Substitutions in a minibinder against tick ribonuclease P subunit p20

A protein surface that mixes oily side chains with polar groups poses a chemical problem: a binder must cover the former without leaving the latter stripped of water and short of partners. The site considered here, on ribonuclease P protein subunit p20 from ticks (Ixodoidea), presents such a mixture along its helices, strands and loops.

The target sequence, possibly one domain of the protein, is MEGAEAASERPATTWRPRFDPDEYQMRKRKTSKSQLPRRENDVYVNMSTNFKGQLERCRKLIDSGKTEVFVHAMGAAVGRAINLALQVESNYQGLLEIDVRTSTVGVVDDLEPLADDLEPTTQSRQTSAVHIRLFMPNAQKQE

The starting 64-residue binder is QDYKKFFDENGEVSIERLSKYLKGVDEEIIEKGLRILKKAGPNKDNFEDMFISFIEALLEEQKQ

Computed backbone of the complex, before any changes:
Amino acid sequence: MEGAEAASERPATTWRPRFDPDEYQMRKRKTSKSQLPRRENDVYVNMSTNFKGQLERCRKLIDSGKTEVFVHAMGAAVGRAINLALQVESNYQGLLEIDVRTSTVGVVDDLEPLADDLEPTTQSRQTSAVHIRLFMPNAQKQE
Amino acid sequence: QDYKKFFDENGEVSIERLSKYLKGVDEEIIEKGLRILKKAGPNKDNFEDMFISFIEALLEEQKQ
């Protein structure tokens, strides 16, 4: 006879900030533009990306003859990248397949103090990255 | 704004609640997206942010 029948127990998950927002303002550390230039069929999505424009970019690439397109995102932008990929897939009625690869990346945030008696500091966290391949499985051909 | 209503007491996402909230979105798309999110988010601290981003992106596309 087991089970968590203890009434009034709090949920197993709780939201909590990693810093006191009354004391610090988080600034995501700017990733350098050290990432190398990407291929024409690499599409990078972030939180400021124009979604409809990226959707049209994917359509243009496929309509121009590309047999695969890669969508990349990390952190909170992962959800946008997934939605973008799913909408592109739906526009081609099963002609495209989706292959997803994920990873975990470390990021560092800068914490700017909001009070004179506090010093700048940093926090480290892990976040997810996704790389979505949209491709036509029957695109191999000689002509 | 309060996306906690889509999580049950075990912290799992309720597709039924999402489908009612996202009336214009095919449930299959919601399911596929959630599967991808679960694979992409081994860090539970970030899952809710990615989930919110996914839901907001779906809502934005309904407006366009």

The binder meets the target mainly through its second and third helices. Each step makes one or more substitutions in the current lead, the best design so far, and is judged against it. All structures and changes in binding described here come from computation, not measurement.

The first step is L58→I, in the binder's third helix, where leucine rests against target N83. Should this substitution be made, recognition of the target is predicted to improve, so the variant becomes the current lead. The isoleucine itself only grazes N83, but the binder shifts, bringing its K39, D49 and S53 against target T102, A76 and M47, respectively. The benefit probably comes from this reseating.

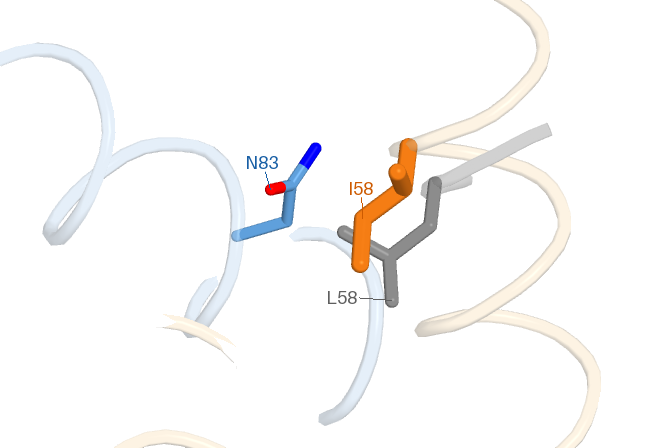
L58→I beside target N83, with the old side chain gray, the new one orange and target residues blue. The close-ups each come from a single predicted structure, whose polar contacts are dashed; the description keeps to bonds found in a majority of the models.

Next come G33→W, D45→I and D49→W. In the second helix, G33 lies just within reach of target I82 and L86; in the third, D45 touches target W15 and shares a backbone hydrogen bond with it, while D49 meets target A76. If these substitutions were made, binding would probably be severely compromised, and they are dropped. No reliable bound arrangement emerges. Two new tryptophans may be too bulky for the space, though no single substitution can be blamed.

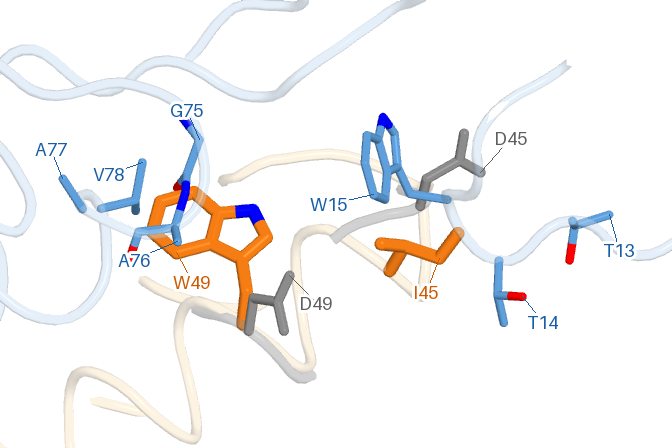
D49→W and D45→I, laid onto the earlier pose, near target W15, G75 and A76.

N46→E alters a third-helix asparagine that touches target G75 and hydrogen-bonds to T127. The mutant shows enhanced binding in the prediction and becomes the current lead. Glutamate lies against target W15 and hydrogen-bonds to both the backbone and the side chain of S128. Its extra length and two accepting oxygens plausibly suit the donors on this strand.

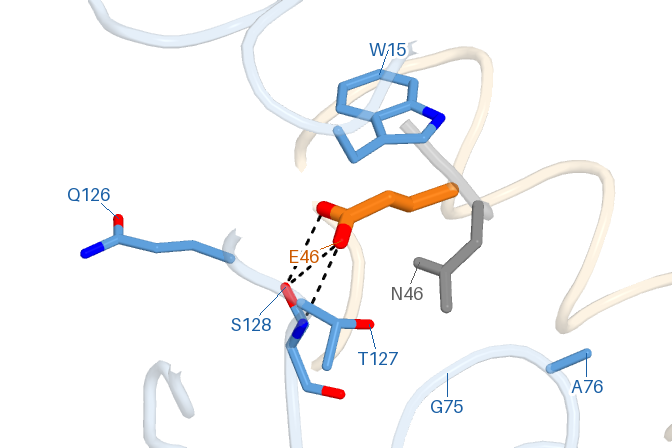
N46→E among target W15, G75, T127 and S128.

M50→G removes a third-helix side chain that covers target G75 and V78. For this substitution, the model expects binding to fall sharply, and methionine stays. The variant cannot be placed on the target with confidence. Glycine probably leaves a hollow in the interface, and its flexibility may also weaken the helix.

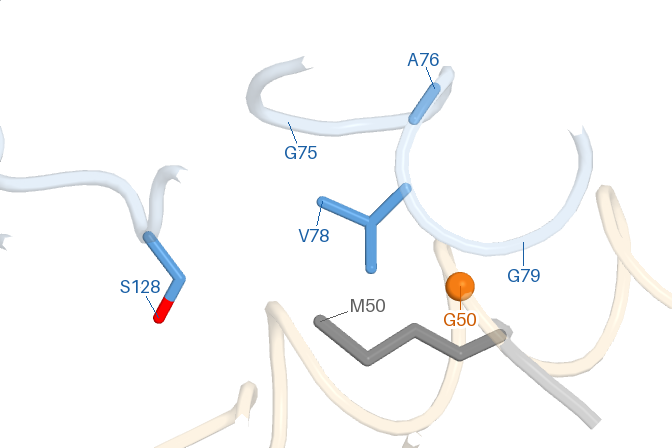
M50→G near target G75, V78 and S128.

The following step combines E46→W, M50→T and E61→Y. E46 holds target S128 and touches W15, M50 covers G75 and V78, and E61, late in the third helix, meets F51 and Q87 and hydrogen-bonds to N83. The modelled interaction with the target suffers, so the current lead stands. The binder moves: W46 meets target T102 and S128 but loses the bond to the S128 backbone, T50 keeps V78 but not G75, and Y61 lies against F51 and Q87. The losses at 46 and 50 are plausible causes, but their effects are not separated.

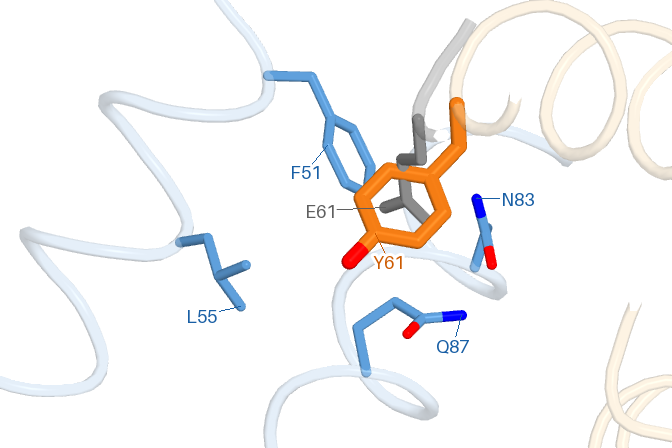
E61→Y near target F51, L55, N83 and Q87.

K39→L, A57→P and E61→K are tried together. K39, in the second helix, touches target V100 and hydrogen-bonds to its backbone; A57, in the third, sits against R80 and N83; E61 meets F51, N83 and Q87. Should all three be made, recognition is expected to continue essentially unaltered, and they are not kept. L39 only brushes target T102, P57 meets F51 and N83, and K61 finds no lasting partner. New contacts between binder E46 and target T127 may compensate, though tolerance of a helical proline is surprising.

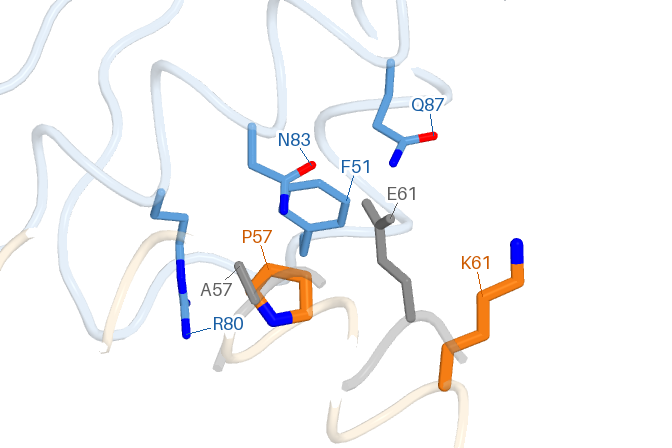
A57→P and E61→K near target F51, R80, N83 and Q87.

Another step joins D49→E, A57→S and E61→Y. In the current lead, D49 scarcely reaches target A76, A57 sits against R80 and N83, and E61 touches F51 and Q87 while bonding to N83. If these were made, binding would probably be improved, and all three pass into the current lead. E49 settles against target A76, S57 keeps alanine's contacts and adds a hydrogen bond to N83, and Y61 spans F51, L55 and Q87. Serine seems to take over the polar role while tyrosine covers an oily patch. Credit belongs to the set, since tyrosine also appeared in a variant that fared worse.

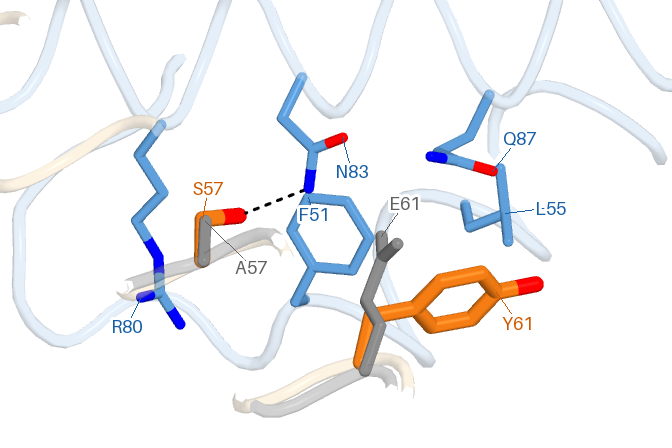
E61→Y and A57→S with target F51, L55, R80, N83 and Q87.

I29→F enlarges a second-helix residue that leans on target L86. The mutant's predicted binding is preserved, and isoleucine stays. The ring reaches target Q87 as well as L86, but extra contact at this edge of the interface apparently adds little.

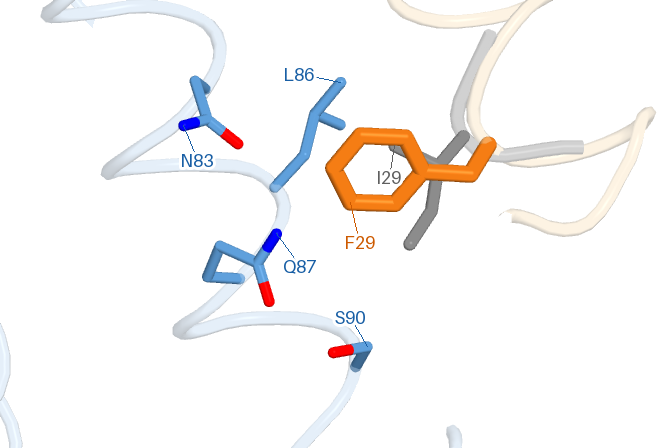
I29→F beside target L86 and Q87.

E46→A, E49→L and F54→M all fall in the third helix. E46 bonds twice to target S128, E49 touches A76, and F54 covers G79, I82, N83 and L86. For this trio, the model expects binding to fall, and it is set aside. A46 has no persistent contact, L49 still meets target A76, and M54 retains only G79 and I82. Lost hydrogen bonds and thinner coverage of the target helix could both contribute.

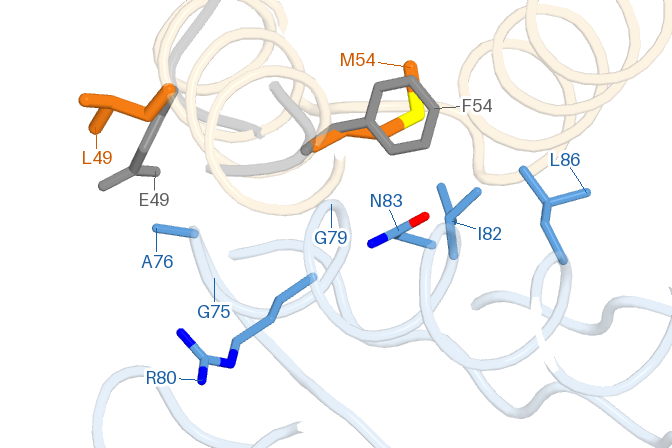
F54→M and E49→L near target A76, G79, I82, N83 and L86.

I29→F returns alongside K39→M and D45→E. I29 leans on target L86, K39 touches V100 and bonds to its backbone, and D45 lies at the fringe of R18. The computed interaction is essentially unaffected, leaving the current lead in place. F29 again adds target Q87, M39 keeps the V100 contact without the hydrogen bond, and E45 has no regular partner. These positions appear peripheral enough to absorb such changes.

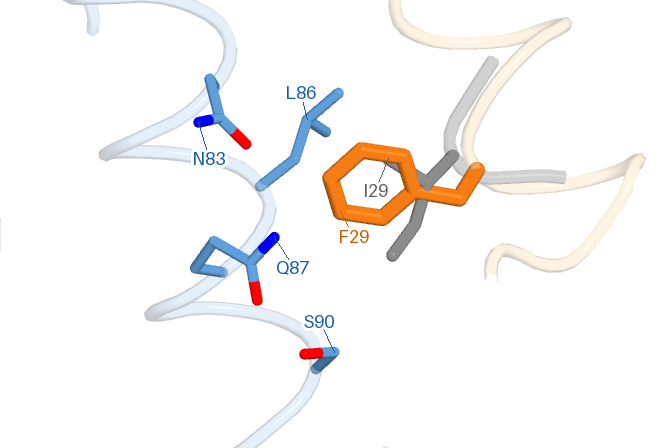
I29→F near target N83, L86, Q87 and S90.

I36→L changes a second-helix residue nestled against target I82 and V100. Should it be made, predicted recognition will stay about level, so isoleucine remains. Leucine touches the same pair, suggesting that this oily patch is indifferent to where the side chain branches.

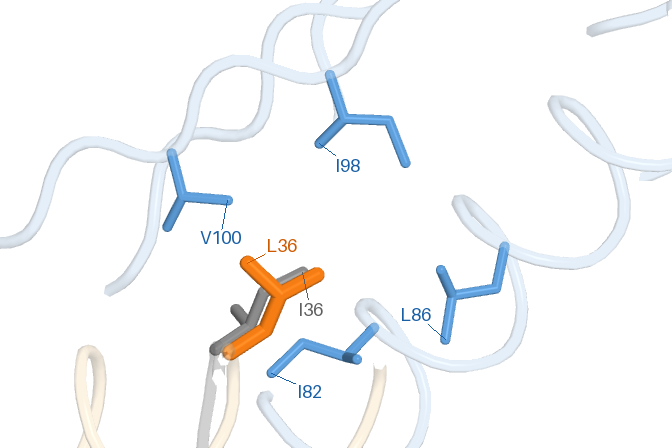
I36→L beside target I82 and V100.

Q1→M alters the binder's first residue, which has no stable contact with the target. If it were made, binding would probably be untouched, and it is not adopted. Methionine likewise stays clear of the target, which likely explains the indifference.

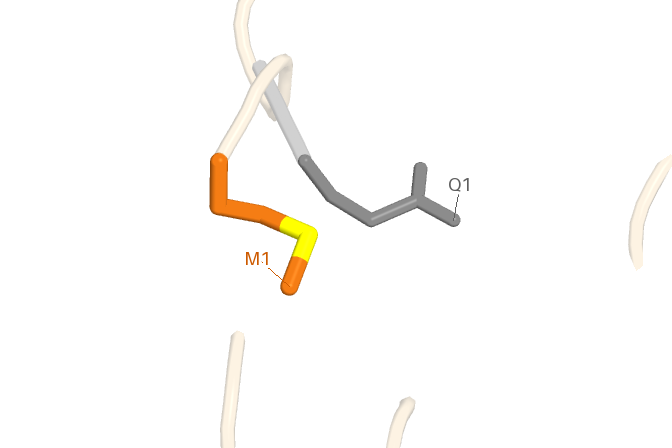
Q1→M, with no target residue close enough to draw.

K39→M is now tried alone, replacing the lysine that touches target V100 and bonds to its backbone. The mutant retains about the same predicted binding, and lysine stays. Methionine keeps the contact but loses the bond, which may be worth little because water competes for it.

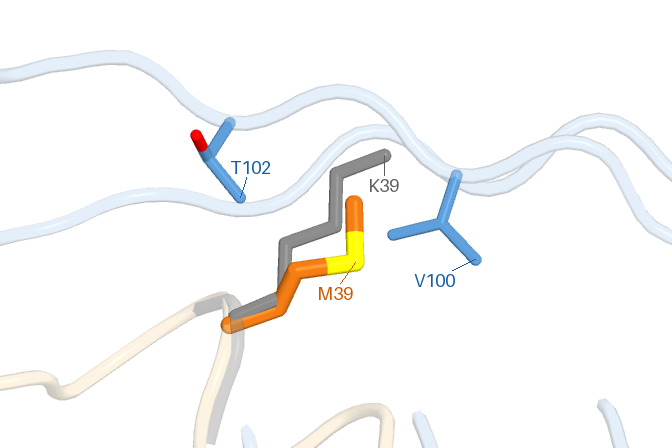
K39→M near target V100 and T102.

S57→R replaces the serine that fits against target R80 and N83 and hydrogen-bonds to the latter. For this substitution, the model expects binding to drop steeply, and serine is retained. Arginine touches target F51 and brings its positive charge close to R80. Binder E60 loses its salt bridge to R80, and binder Y61 loses F51. Repulsion and crowding are the likely causes, consistent with compact, uncharged alanine, serine and proline all being accommodated here.

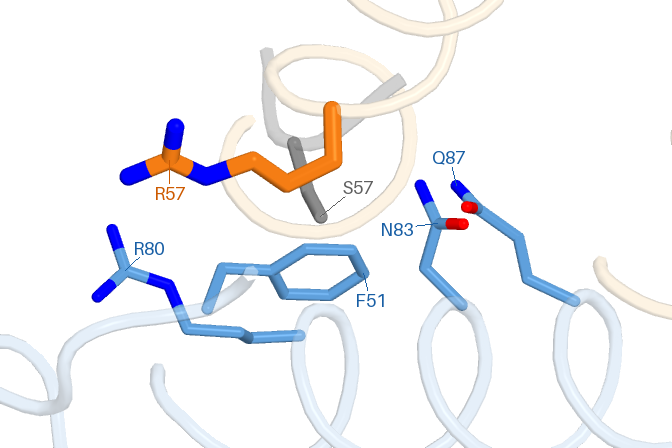
S57→R among target F51, R80, N83 and Q87.

I36→F puts a ring where isoleucine meets target I82 and V100. The predicted interaction is little affected, and the current lead is unchanged. Phenylalanine additionally reaches target L86 and I98, while binder S53 loses a hydrogen bond to the G79 backbone. The patch seems roomy, but filling more of it brings no evident gain.

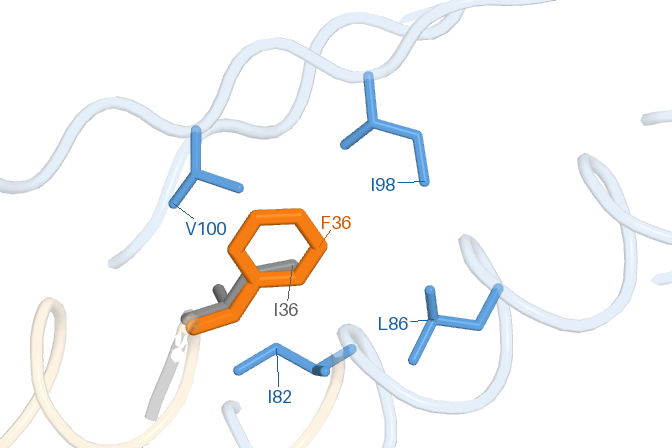
I36→F with target I82, L86, I98 and V100.

L37→I, E46→D and F54→Y are each chemically conservative. L37, in the second helix, touches target I82, E46 bonds to S128, and F54 covers G79, I82, N83 and L86. Should they be made together, recognition is predicted to deteriorate, so none is kept. I37 still meets target I82, but D46 only skims R16 and S128, and Y54 loses L86. Aspartate may be too short for glutamate's hydrogen bonds, and the tyrosine hydroxyl may sit poorly in oily surroundings; either could account for the decline.

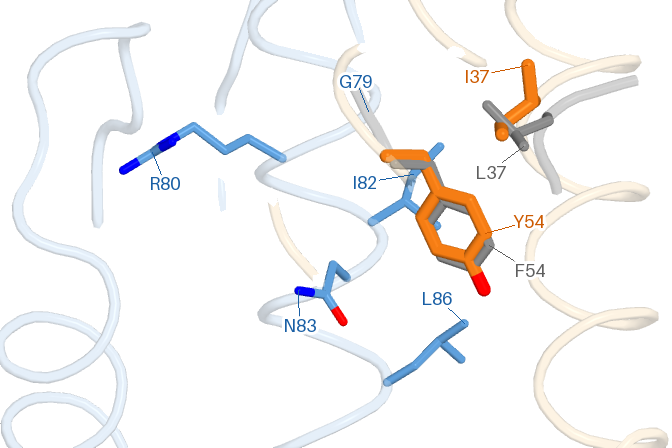
F54→Y and L37→I near target G79, I82, N83 and L86.

E60→D shortens a third-helix glutamate that forms a salt bridge with target R80. If it were made, binding would probably be much the same, and glutamate stays. Aspartate makes no sustained contact, so the bridge seems to contribute little, as is common for ion pairs exposed to water.

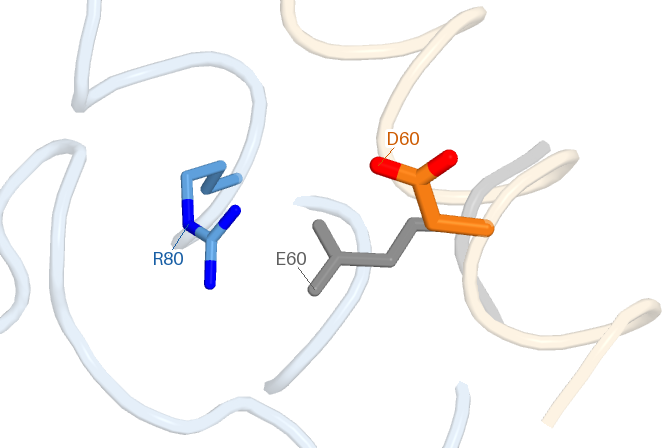
E60→D near target R80.

I29→Y revisits the isoleucine resting on target L86. The mutant's computed binding is preserved, and it does not replace the current lead. Tyrosine keeps L86 and hydrogen-bonds to the target's N83 side chain and the backbones of N83 and Q87, while binder S53 loses its bond to G79. The new bonds may merely replace ones to water.

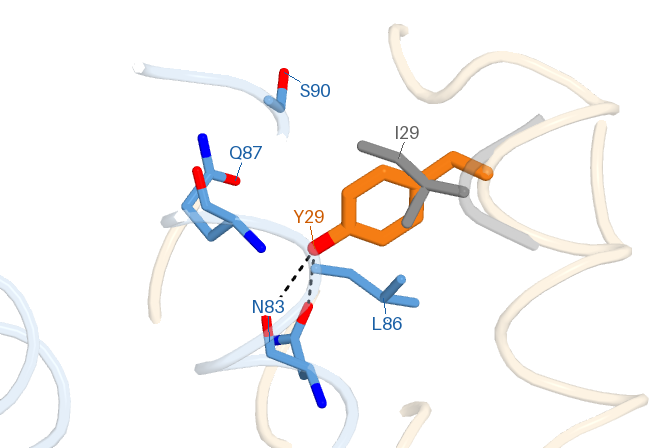
I29→Y with target N83, L86 and Q87.

The best design overall carries N46→E, D49→E, A57→S, L58→I and E61→Y. It has a confidently modelled interface and is predicted to bind far better than the starting design.

Its sequence is QDYKKFFDENGEVSIERLSKYLKGVDEEIIEKGLRILKKAGPNKDEFEEMFISFIESILEYQKQ

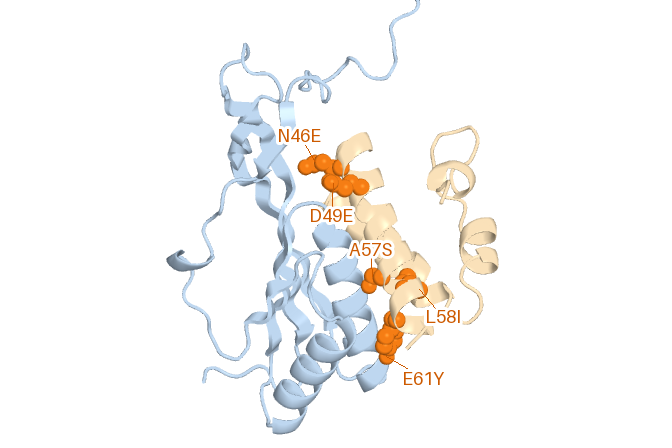
The final complex, with the target pale blue, the binder pale orange and side chains that differ from the start as orange spheres.

The predictions favor a binder whose third helix carries the interface. Position 50 is best served by a long nonpolar side chain, methionine, over target G75 and V78, and position 46 by a glutamate that reaches S128. Phenylalanine at 54 covers target G79, I82, N83 and L86, although its alternatives were tried only in combination. Isoleucine is preferred to leucine at 58. A compact, uncharged residue suits 57, with serine favored in company with glutamate at 49 and tyrosine at 61, the latter over target F51 and L55.

The second helix supplies nonpolar contacts from 29, 36 and 37 to target L86, V100 and I82, with no predicted reward for larger rings at 29 or 36. The hydrogen bond from 39 and the salt bridge from 60 appear dispensable. The predictions argue most strongly against glycine at 50, a long positive side chain at 57 beside target R80, and combined bulky substitutions at 33, 45 and 49.